# Antibody replacements against an HTR-like protein

The target is an HTR-like protein from the archaeal family Natrialbaceae, possibly a single domain of it. Its site is mostly helical and mixes many acidic side chains with arginines and hydrophobic patches.

Target sequence: MTNHAINFQSVVDEIRETGRTDGPEPSLVTVDAPDVIDVCRQLFNALESRTDPTTCEFYLHPNNRRVLERRLLADELAVESMPFLERQLWTDVSMPEDVILFMHPDAVTLGGSVIGDHPVGVGRIRDD

Starting antibody Fv: VH: QITLKESGPTLVKPTQTLTLTCTVSGFDLTYFDVHWIRQPPGKALEWLGVIEYGGSTNYNAAFMSRLTITKDNSKNQVVLTMNNMDPVDTATYYCARAKILTQTLSYWGQGTLVTVSS VL: DIQMTQSPSSLSASVGDRVTITCKASQDIFRRLAWYQQKPGKAPKLLIYDASNRATGVPDRFSGSGYGTDFTFTISSLQPEDIATYFCQQYRSFPYTFGQGTKLEIK

Modelled complex:
């Protein structure tokens, strides 16, 4: 039986294995921060120099979306956060809880294979 | 209602240490970053530094050797300490809260003028 | 440090005029630029963030545009209450830096 659901643990593993981190235009950018918001901001800033980040989406575990949503909606101007929360986030339980991806949706096939012609950001939520 | 208010001495002698307290209300310091900015009379704003919601700090390198920002979340206070004050440090000092996502400075205190003179 | 160069340094205009202020960054700041209004004796007030987004409660006569290093702030129809100094600010990287300001007067 062929399963078309994407396994994001496998996507993360493939990106880390095949991503080019050296040179003037790396295909993989990594960031490390203790908080979901900081990881997202650093990923966005890191990809701004490589691609139009408004065409990219964040891929994260549902638990981290809840953290991010709670933090952003605590800001009394939550209406300014709703477009981001509705349009640029993808959640999947197969995503490692300490990892956030930031990439164009076309960087991964429907079968979960990584396409190497889009820059990809991988963020780690570190334990402090 | 979100408020920030700077308090401390308005006159400081050269070489003394300035301590300013930013007292916040209407938001939780454990969720938001607070920045310090100053404005010398008739001049541009100068960013001094930030204390992040988690307690980490980042300082403008121009002031780093004499600047400390701390906070007490339970007292709703953020404290700026600046050593070795000089007359060129005469300025209005502001604290400001950043928006969580964009980090833009959306809420400012009224500011306090600190004069450094003999 | 990223230098922010604002022009003009001062400007006189009539009520109803279109006013334009520019800001240039010494290196690419993408869209990470804010515009502030400061009236005498008051703290700055955020008007525009991320180059083009109006902050909540800011009248729609205020607008911004730009990406990269060159940014423009516009008041489409000047009102008497718009007398102030206007500043740009980058927040792409620390230290955050501000333009020198543009003093706007009604003639």
């Amino acid at each position: 039986m062929t399963n078309h659901a994407i396994n994001f643990q496998s996507v993360v593993d493939e990106i880390r294995e095949t991503g080019r981190t050296d040179g003037p235009e790396p295909s993989l950018v990594t960031v490390d921060a203790p908080d979901v918001i900081d990881v997202c901001r650093q990923l966005f800033n890191a990809l701004e120099s490589r691609t139009d980040p408004t065409t990219c989406e964040f891929y994260l575990h549902p638990n981290n979306r809840r953290v991010l949503e709670r933090r952003l909606l605590a800001d009394e101007l939550a209406v300014e956060s709703m477009p981001f929360l509705e349009r640029q986030l993808w959640t999947d339980v197969s995503m490692p809880e300490d990892v956030i991806l930031f990439m164009h949706p076309d960087a991964v096939t429907l079968g979960g294979s990584v396409i190497g012609d889009h820059p990809v950001g991988v963020g780690r939520i570190r334990d402090d | 209602q979100i408020t920030l208010k700077e308090s401390g001495p308005t006159l400081v002698k050269p070489t003394q240490t300035l301590t300013l307290t930013c007292t916040v209300s209407g938001f939780d310091l454990t969720y938001f970053d607070v920045h310090w900015i100053r404005q010398p009379p008739g001049k541009a704003l100068e960013w001094l530094g930030v204390i992040e919601y988690g307690g980490s700090t980042n300082y403008n390198a121009a002031f780093m050797s004499r600047l400390t920002i701390t906070k007490d979340n339970s007292k709703n206070q953020v404290v700026l300490t600046m050593n070795n004050m000089d007359p060129v440090d005469t300025a209005t000092y502001y604290c400001a809260r950043a928006k969580i996502l964009t980090q833009t400075l959306s809420y400012w205190g009224q500011g306090t003028l600190v004069t450094v003179s003999s | 440090d990223i230098q922010m160069t604002q022009s003009p340094s001062s400007l006189s205009a009539s009520v109803g005029d279109r006013v334009t202020i520019t800001c240039k960054a010494s290196q690419d700041i993408f869209r990470r630029l804010a515009w502030y209004q400061q009236k005498p004796g008051k703290a700055p007030k955020l008007l525009i963030y991320d180059a083009s987004n109006r902050a909540t409660g800011v009248p729609d006569r205020f607008s911004g545009s730009g990406y990269g290093t060159d940014f423009t702030f516009t008041i489409s129809s000047l009102q008497p209450e718009d007398i102030a100094t206007y500043f740009c600010q980058q927040y792409r990287s620390f230290p955050y830096t501000f333009g020198q300001g543009t003093k706007l007067e009604i003639k």

All structures and outcomes here are computed, so each verdict reflects a prediction rather than an experiment. Binder residues are marked HC (heavy chain) or LC (light chain), and unmarked residues belong to the target. Numbering is sequential along each chain. Each candidate is built from, and compared with, the best design so far, called the baseline.

## 1. HC Y53R/LC R92K

What follows when a CDR-H2 tyrosine becomes arginine and a CDR-L3 arginine becomes lysine?

Prediction: The candidate underperforms in silico. In the baseline, HC Tyr53 hydrogen-bonds to Asp35 and lies against Arg71, while LC Arg92 forms a salt bridge with Glu48. The candidate cannot be placed reliably, so its contacts are unknown and neither replacement can be singled out.

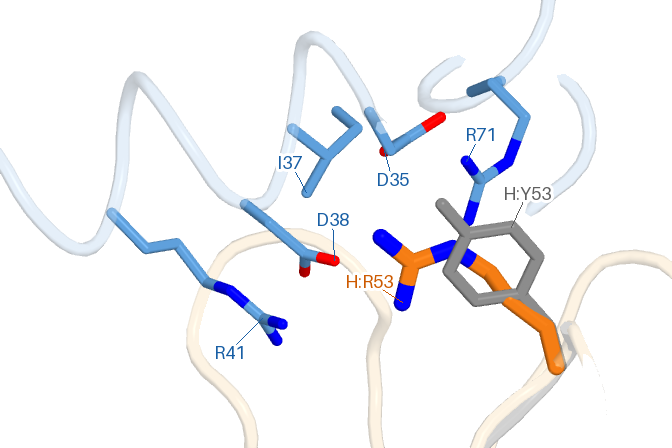
HC Y53R overlaid on the baseline pose near Asp35 and Arg71, with the old side chain gray, the new one orange and target residues blue. The close-ups each come from a single predicted structure, whose polar contacts are dashed; a bond that most other predictions lack is treated as absent in the text.

## 2. LC F30W/T56S

How does the light chain fare with a larger ring and a smaller hydroxyl side chain?

Prediction: Predicted affinity falls. LC Phe30 rests on Glu48 and Ser49, and LC Thr56 touches Leu77 and hydrogen-bonds to Glu80. Extra bulk or the missing methyl group could spoil the fit, but no dependable pose is available to check.

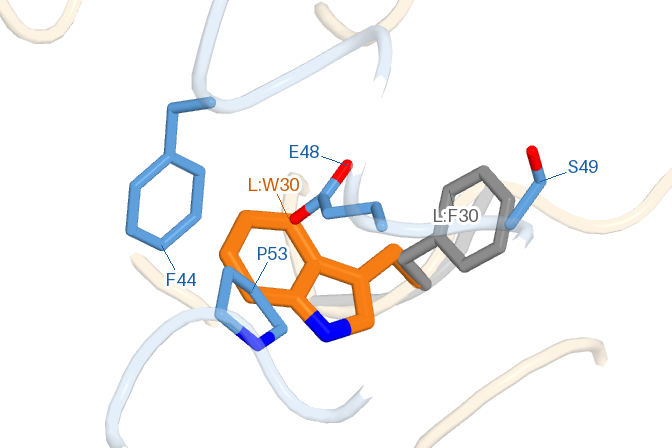
LC F30W superimposed on the baseline pose beside Phe44, Glu48 and Ser49.

## 3. HC Y31H/Y53Q

What if two heavy-chain tyrosines become smaller polar residues?

Prediction: This is a poorer predicted binder. Both tyrosines lean on Arg71 in the baseline. Aromatic rings often pair well with arginine, so that packing may be missed, although the new arrangement is uncertain.

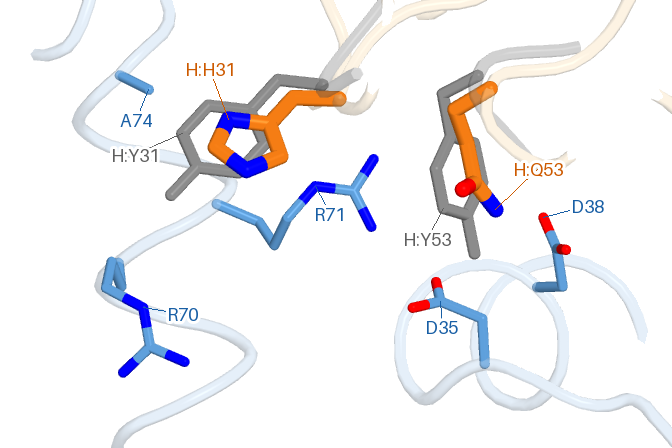
HC Y31H/Y53Q overlaid on the baseline pose with Asp35, Arg70 and Arg71.

## 4. HC T104V/S106N

What comes of changing two CDR-H3 residues that lack stable target contacts?

Prediction: Predicted affinity rises sharply, and the candidate becomes the baseline. HC Val104 still has no lasting contact, and HC Asn106 only grazes Leu77. Elsewhere, HC Tyr53 gains packing against Ile37 and a hydrogen bond to the Asp38 backbone. The local contacts hardly explain the gain. An indirect effect on loop shape is plausible, with neither replacement credited alone.

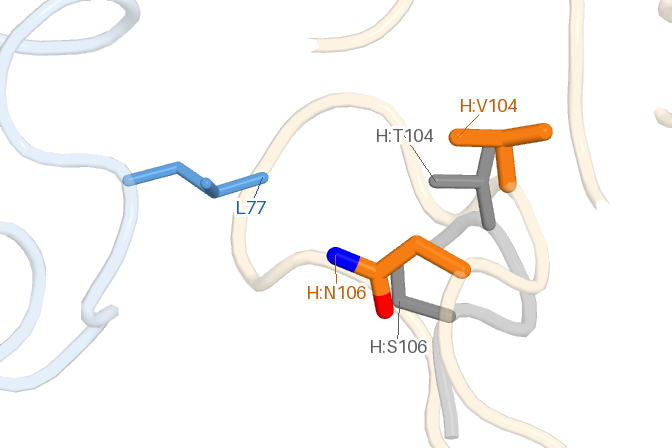
HC T104V/S106N shown with Leu77.

## 5. HC F32H/Y53R

How do histidine and arginine serve in place of phenylalanine and tyrosine?

Prediction: The candidate is predicted to bind far worse. Beforehand, HC Phe32 covers Ala74 and Asp75, while HC Tyr53 reaches Asp35, Ile37, Asp38, Arg41 and Arg71. An arginine could complement the aspartates there, but it would also face two target arginines. Without a trustworthy pose, repulsion remains a conjecture.

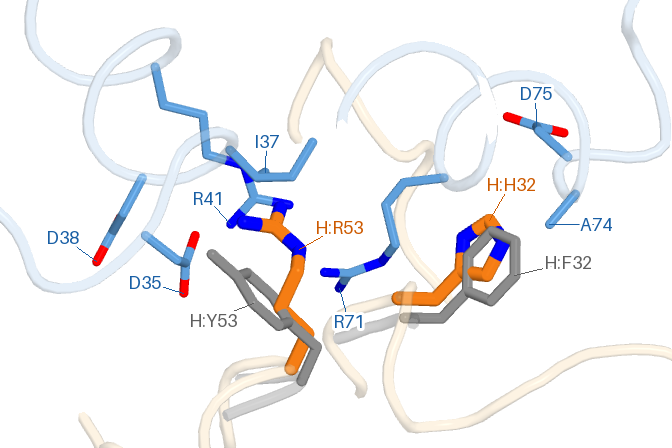
HC F32H/Y53R laid over the baseline pose among Asp35, Arg41, Arg71 and Asp75.

## 6. HC F32H

What does that histidine do by itself?

Prediction: The predicted effect is negative. The ring keeps its contact with Asp75 but trades Ala74 for Glu76, suggesting that a nonpolar ring beside alanine suits this spot better. The loss is smaller than in candidate 5, implying that HC Y53R adds a cost there.

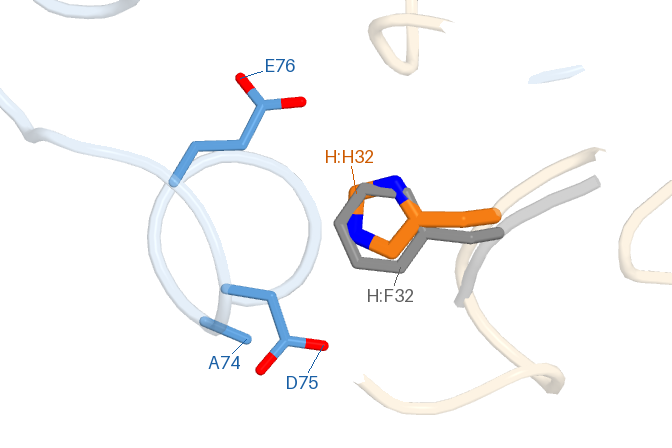
HC F32H beside Ala74, Asp75 and Glu76.

## 7. HC L101F

What happens when a CDR-H3 leucine becomes aromatic?

Prediction: Predicted affinity falls steeply. HC Leu101 nestles against Leu72 and Phe84, whereas phenylalanine leaves Leu72 and meets Cys40, Arg41 and Phe84. HC Tyr53 also loses its Ile37 packing and Asp38 hydrogen bond, and HC Ile100 loses Arg71. The larger ring seems to unsettle its surroundings, even though it is also hydrophobic.

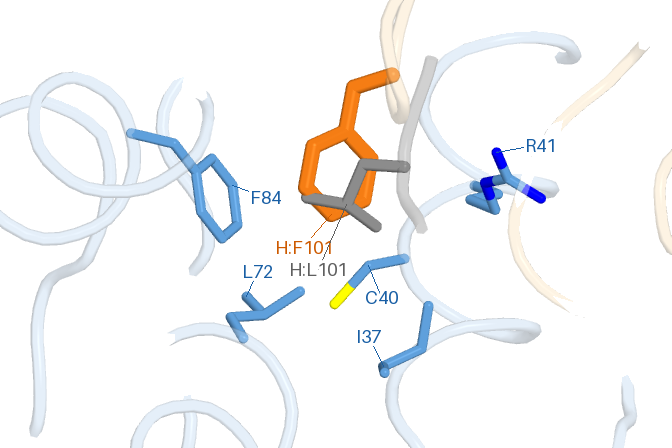
HC L101F among Cys40, Arg41, Leu72 and Phe84.

## 8. HC Q103E/LC T56K

What results from placing an acid near Arg41 and a base near Glu80?

Prediction: The pair underperforms in silico. HC Glu103 retains the glutamine's packing against Arg41 and adds a salt bridge, and LC Arg31 picks up Thr54. LC Lys56 has a backbone hydrogen bond to Glu80 but forms no salt bridge, and the threonine's Leu77 contact disappears. Lost packing or the cost of shielding charges from water may outweigh the additions.

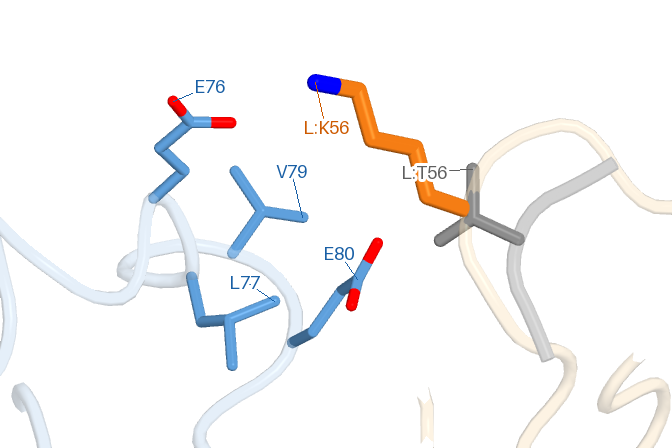
LC T56K near Leu77 and Glu80.

## 9. HC Y31E/R97Y

How does the design respond to a glutamate in CDR-H1 and a tyrosine in CDR-H3?

Prediction: Predicted affinity is essentially unchanged, and the baseline stays. HC Glu31 gives up the tyrosine's Ala74 contact but holds Arg71 and forms a salt bridge with Arg70. HC Tyr97 offers Asp75 a hydrogen bond in place of a salt bridge. The effects may cancel, or both may be small.

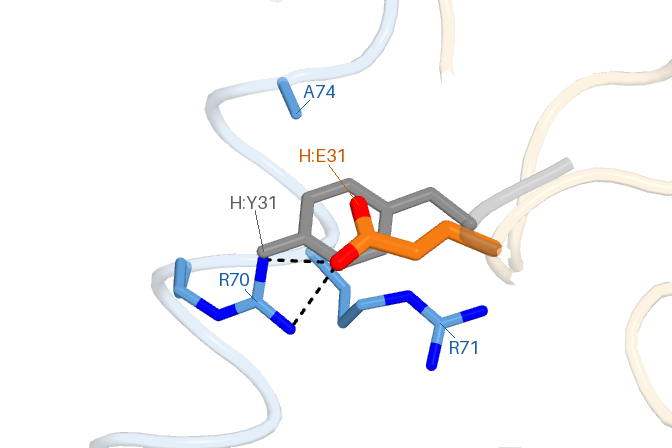
HC Y31E with Arg70, Arg71 and Ala74.

## 10. HC K99S

What is the effect of shortening a CDR-H3 lysine to serine?

Prediction: The candidate outperforms the baseline in silico and takes its place. The lysine's salt bridge with Glu80 gives way to a hydrogen bond from HC Ser99 to Asp75. HC Asn106 and LC Tyr49 now pack against Leu77, although HC Leu101 loses Phe84. A small side chain may let both chains settle around Leu77, repaying the lost charge pair.

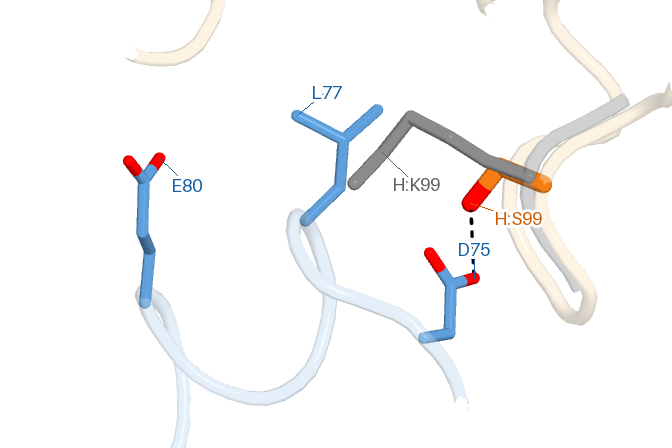
HC K99S with Asp75, Leu77 and Glu80.

## 11. HC F32Q/I100Q

How does glutamine perform at two hydrophobic positions?

Prediction: This is a much poorer predicted binder. HC Gln32 merely brushes Asp75, where phenylalanine covers it and Ala74. HC Gln100 still touches Ile37 and Leu72 and hydrogen-bonds to Arg71, but lacks the isoleucine's backbone hydrogen bonds to Arg41 and Asp75. The binder shifts, gaining some contacts while losing the salt bridge between HC Asp33 and Arg41. Nonpolar packing at one or both positions probably steadies the original pose.

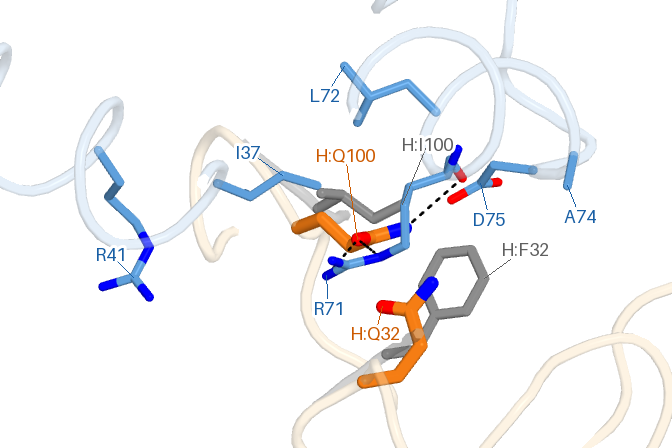
HC F32Q/I100Q among Ile37, Arg71, Leu72 and Asp75.

## 12. HC Y53P

What if the CDR-H2 tyrosine becomes proline?

Prediction: The predicted effect is strongly negative. HC Tyr53 hydrogen-bonds to Asp35 and the Asp38 backbone and packs against Ile37 and Arg41. Proline keeps no stable contact, and LC Arg31 also loses its salt bridge with Asp52. This single replacement suggests that the tyrosine's reach and hydroxyl matter, though proline may distort the loop too.

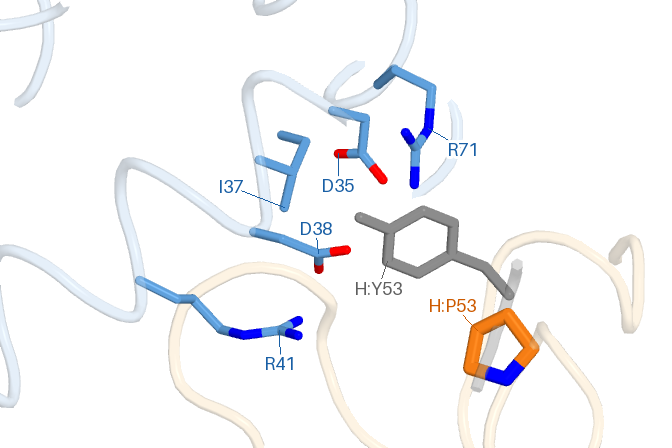
HC Y53P near Asp35, Ile37, Asp38 and Arg41.

## 13. LC T56D/R92K

What do an aspartate in CDR-L2 and a lysine in CDR-L3 bring?

Prediction: The candidate is predicted to bind worse. LC Asp56 loses the threonine's hydrogen bond to Glu80 and puts a like charge beside it. LC Lys92 only skims Asn45 and Glu48, where arginine bonds to the backbone of the first and pairs with the second. HC Tyr53 also loses its Asp38 hydrogen bond. Both repulsion and lysine's more limited hydrogen bonding could contribute.

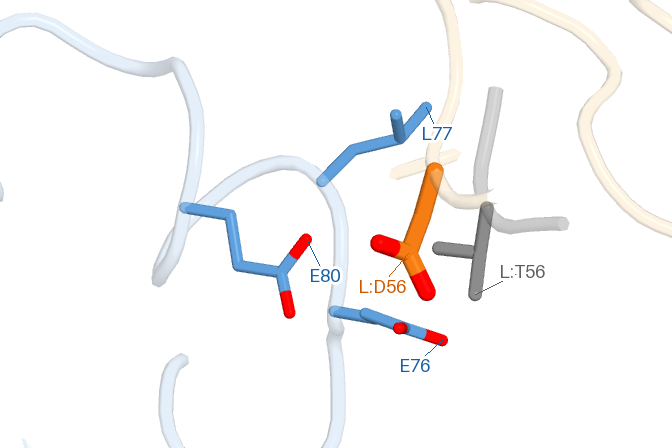
LC T56D beside Glu76, Leu77 and Glu80.

## 14. LC F30Y/R92N

What happens when the CDR-L1 ring gains a hydroxyl and the CDR-L3 arginine becomes asparagine?

Prediction: The candidate underperforms heavily in silico. Both original residues meet Glu48, LC Phe30 by packing and LC Arg92 by a salt bridge. Short, neutral asparagine cannot supply that charge pair, but the pose is unresolved and the tyrosine may share responsibility.

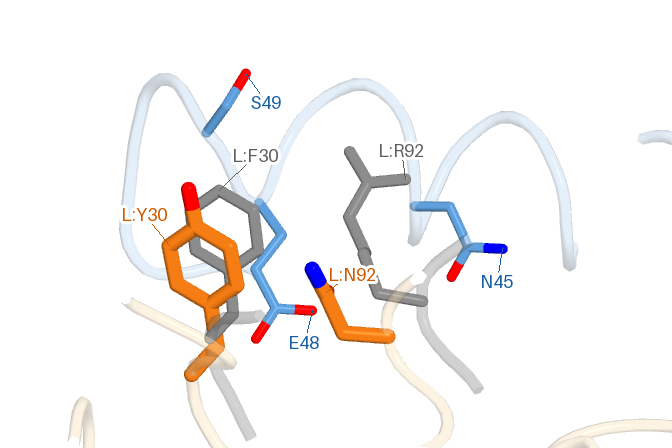
LC F30Y/R92N overlaid on the baseline pose near Asn45, Glu48 and Ser49.

## 15. HC I100Y

How does tyrosine compare with isoleucine in CDR-H3?

Prediction: Predicted affinity falls by a wide margin. HC Ile100 sits among Ile37, Arg71, Leu72 and Asp75, and no reliable placement emerges with tyrosine. Together with candidate 11, this hints that the spot prefers a compact, nonpolar side chain.

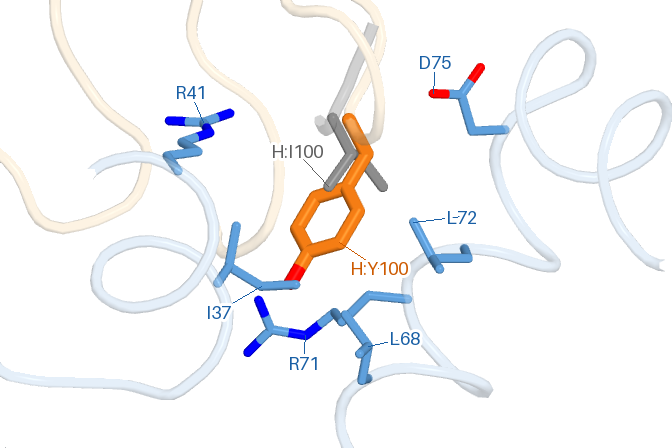
HC I100Y superimposed on the baseline pose among Ile37, Arg41, Arg71, Leu72 and Asp75.

## What the target wants from a binder

Candidate 10 is the best design overall. It carries HC K99S/T104V/S106N and is predicted to bind far better than the start, with moderate confidence in its modelled interface.

Final sequence: VH: QITLKESGPTLVKPTQTLTLTCTVSGFDLTYFDVHWIRQPPGKALEWLGVIEYGGSTNYNAAFMSRLTITKDNSKNQVVLTMNNMDPVDTATYYCARASILTQVLNYWGQGTLVTVSS VL: DIQMTQSPSSLSASVGDRVTITCKASQDIFRRLAWYQQKPGKAPKLLIYDASNRATGVPDRFSGSGYGTDFTFTISSLQPEDIATYFCQQYRSFPYTFGQGTKLEIK

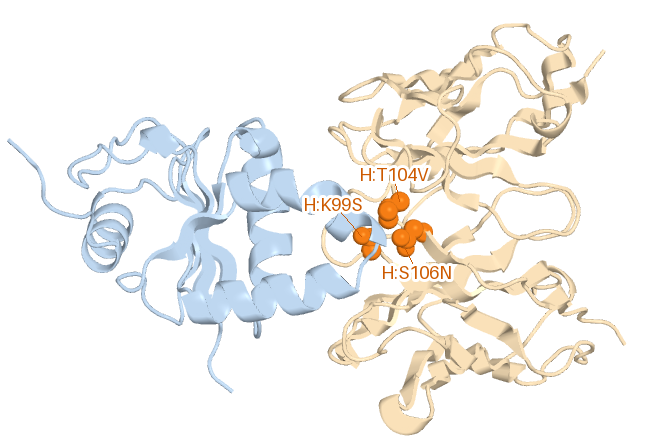
The final complex, with the target pale blue, the binder pale orange and side chains that differ from the start as orange spheres.

The predictions favor an interface built on aliphatic HC Ile100 and HC Leu101 against Leu72, with HC Tyr53 packing and hydrogen-bonding around Asp35, Ile37 and Asp38, and the nonpolar ring of HC Phe32 over Ala74. They prefer small, polar HC Ser99 to lysine, and support HC Val104 and HC Asn106 as a pair. On the light chain, where the evidence comes only from combined replacements, they favor keeping LC Phe30 and LC Arg92 at Glu48 and neutral LC Thr56 at Glu80.

They argue against aromatic bulk at HC positions 100 and 101, polar substitutes for HC Phe32, and giving up HC Tyr53. Although this site is rich in charges, extra salt bridges do not reliably improve predicted binding, and preserving close packing appears to be the safer guide.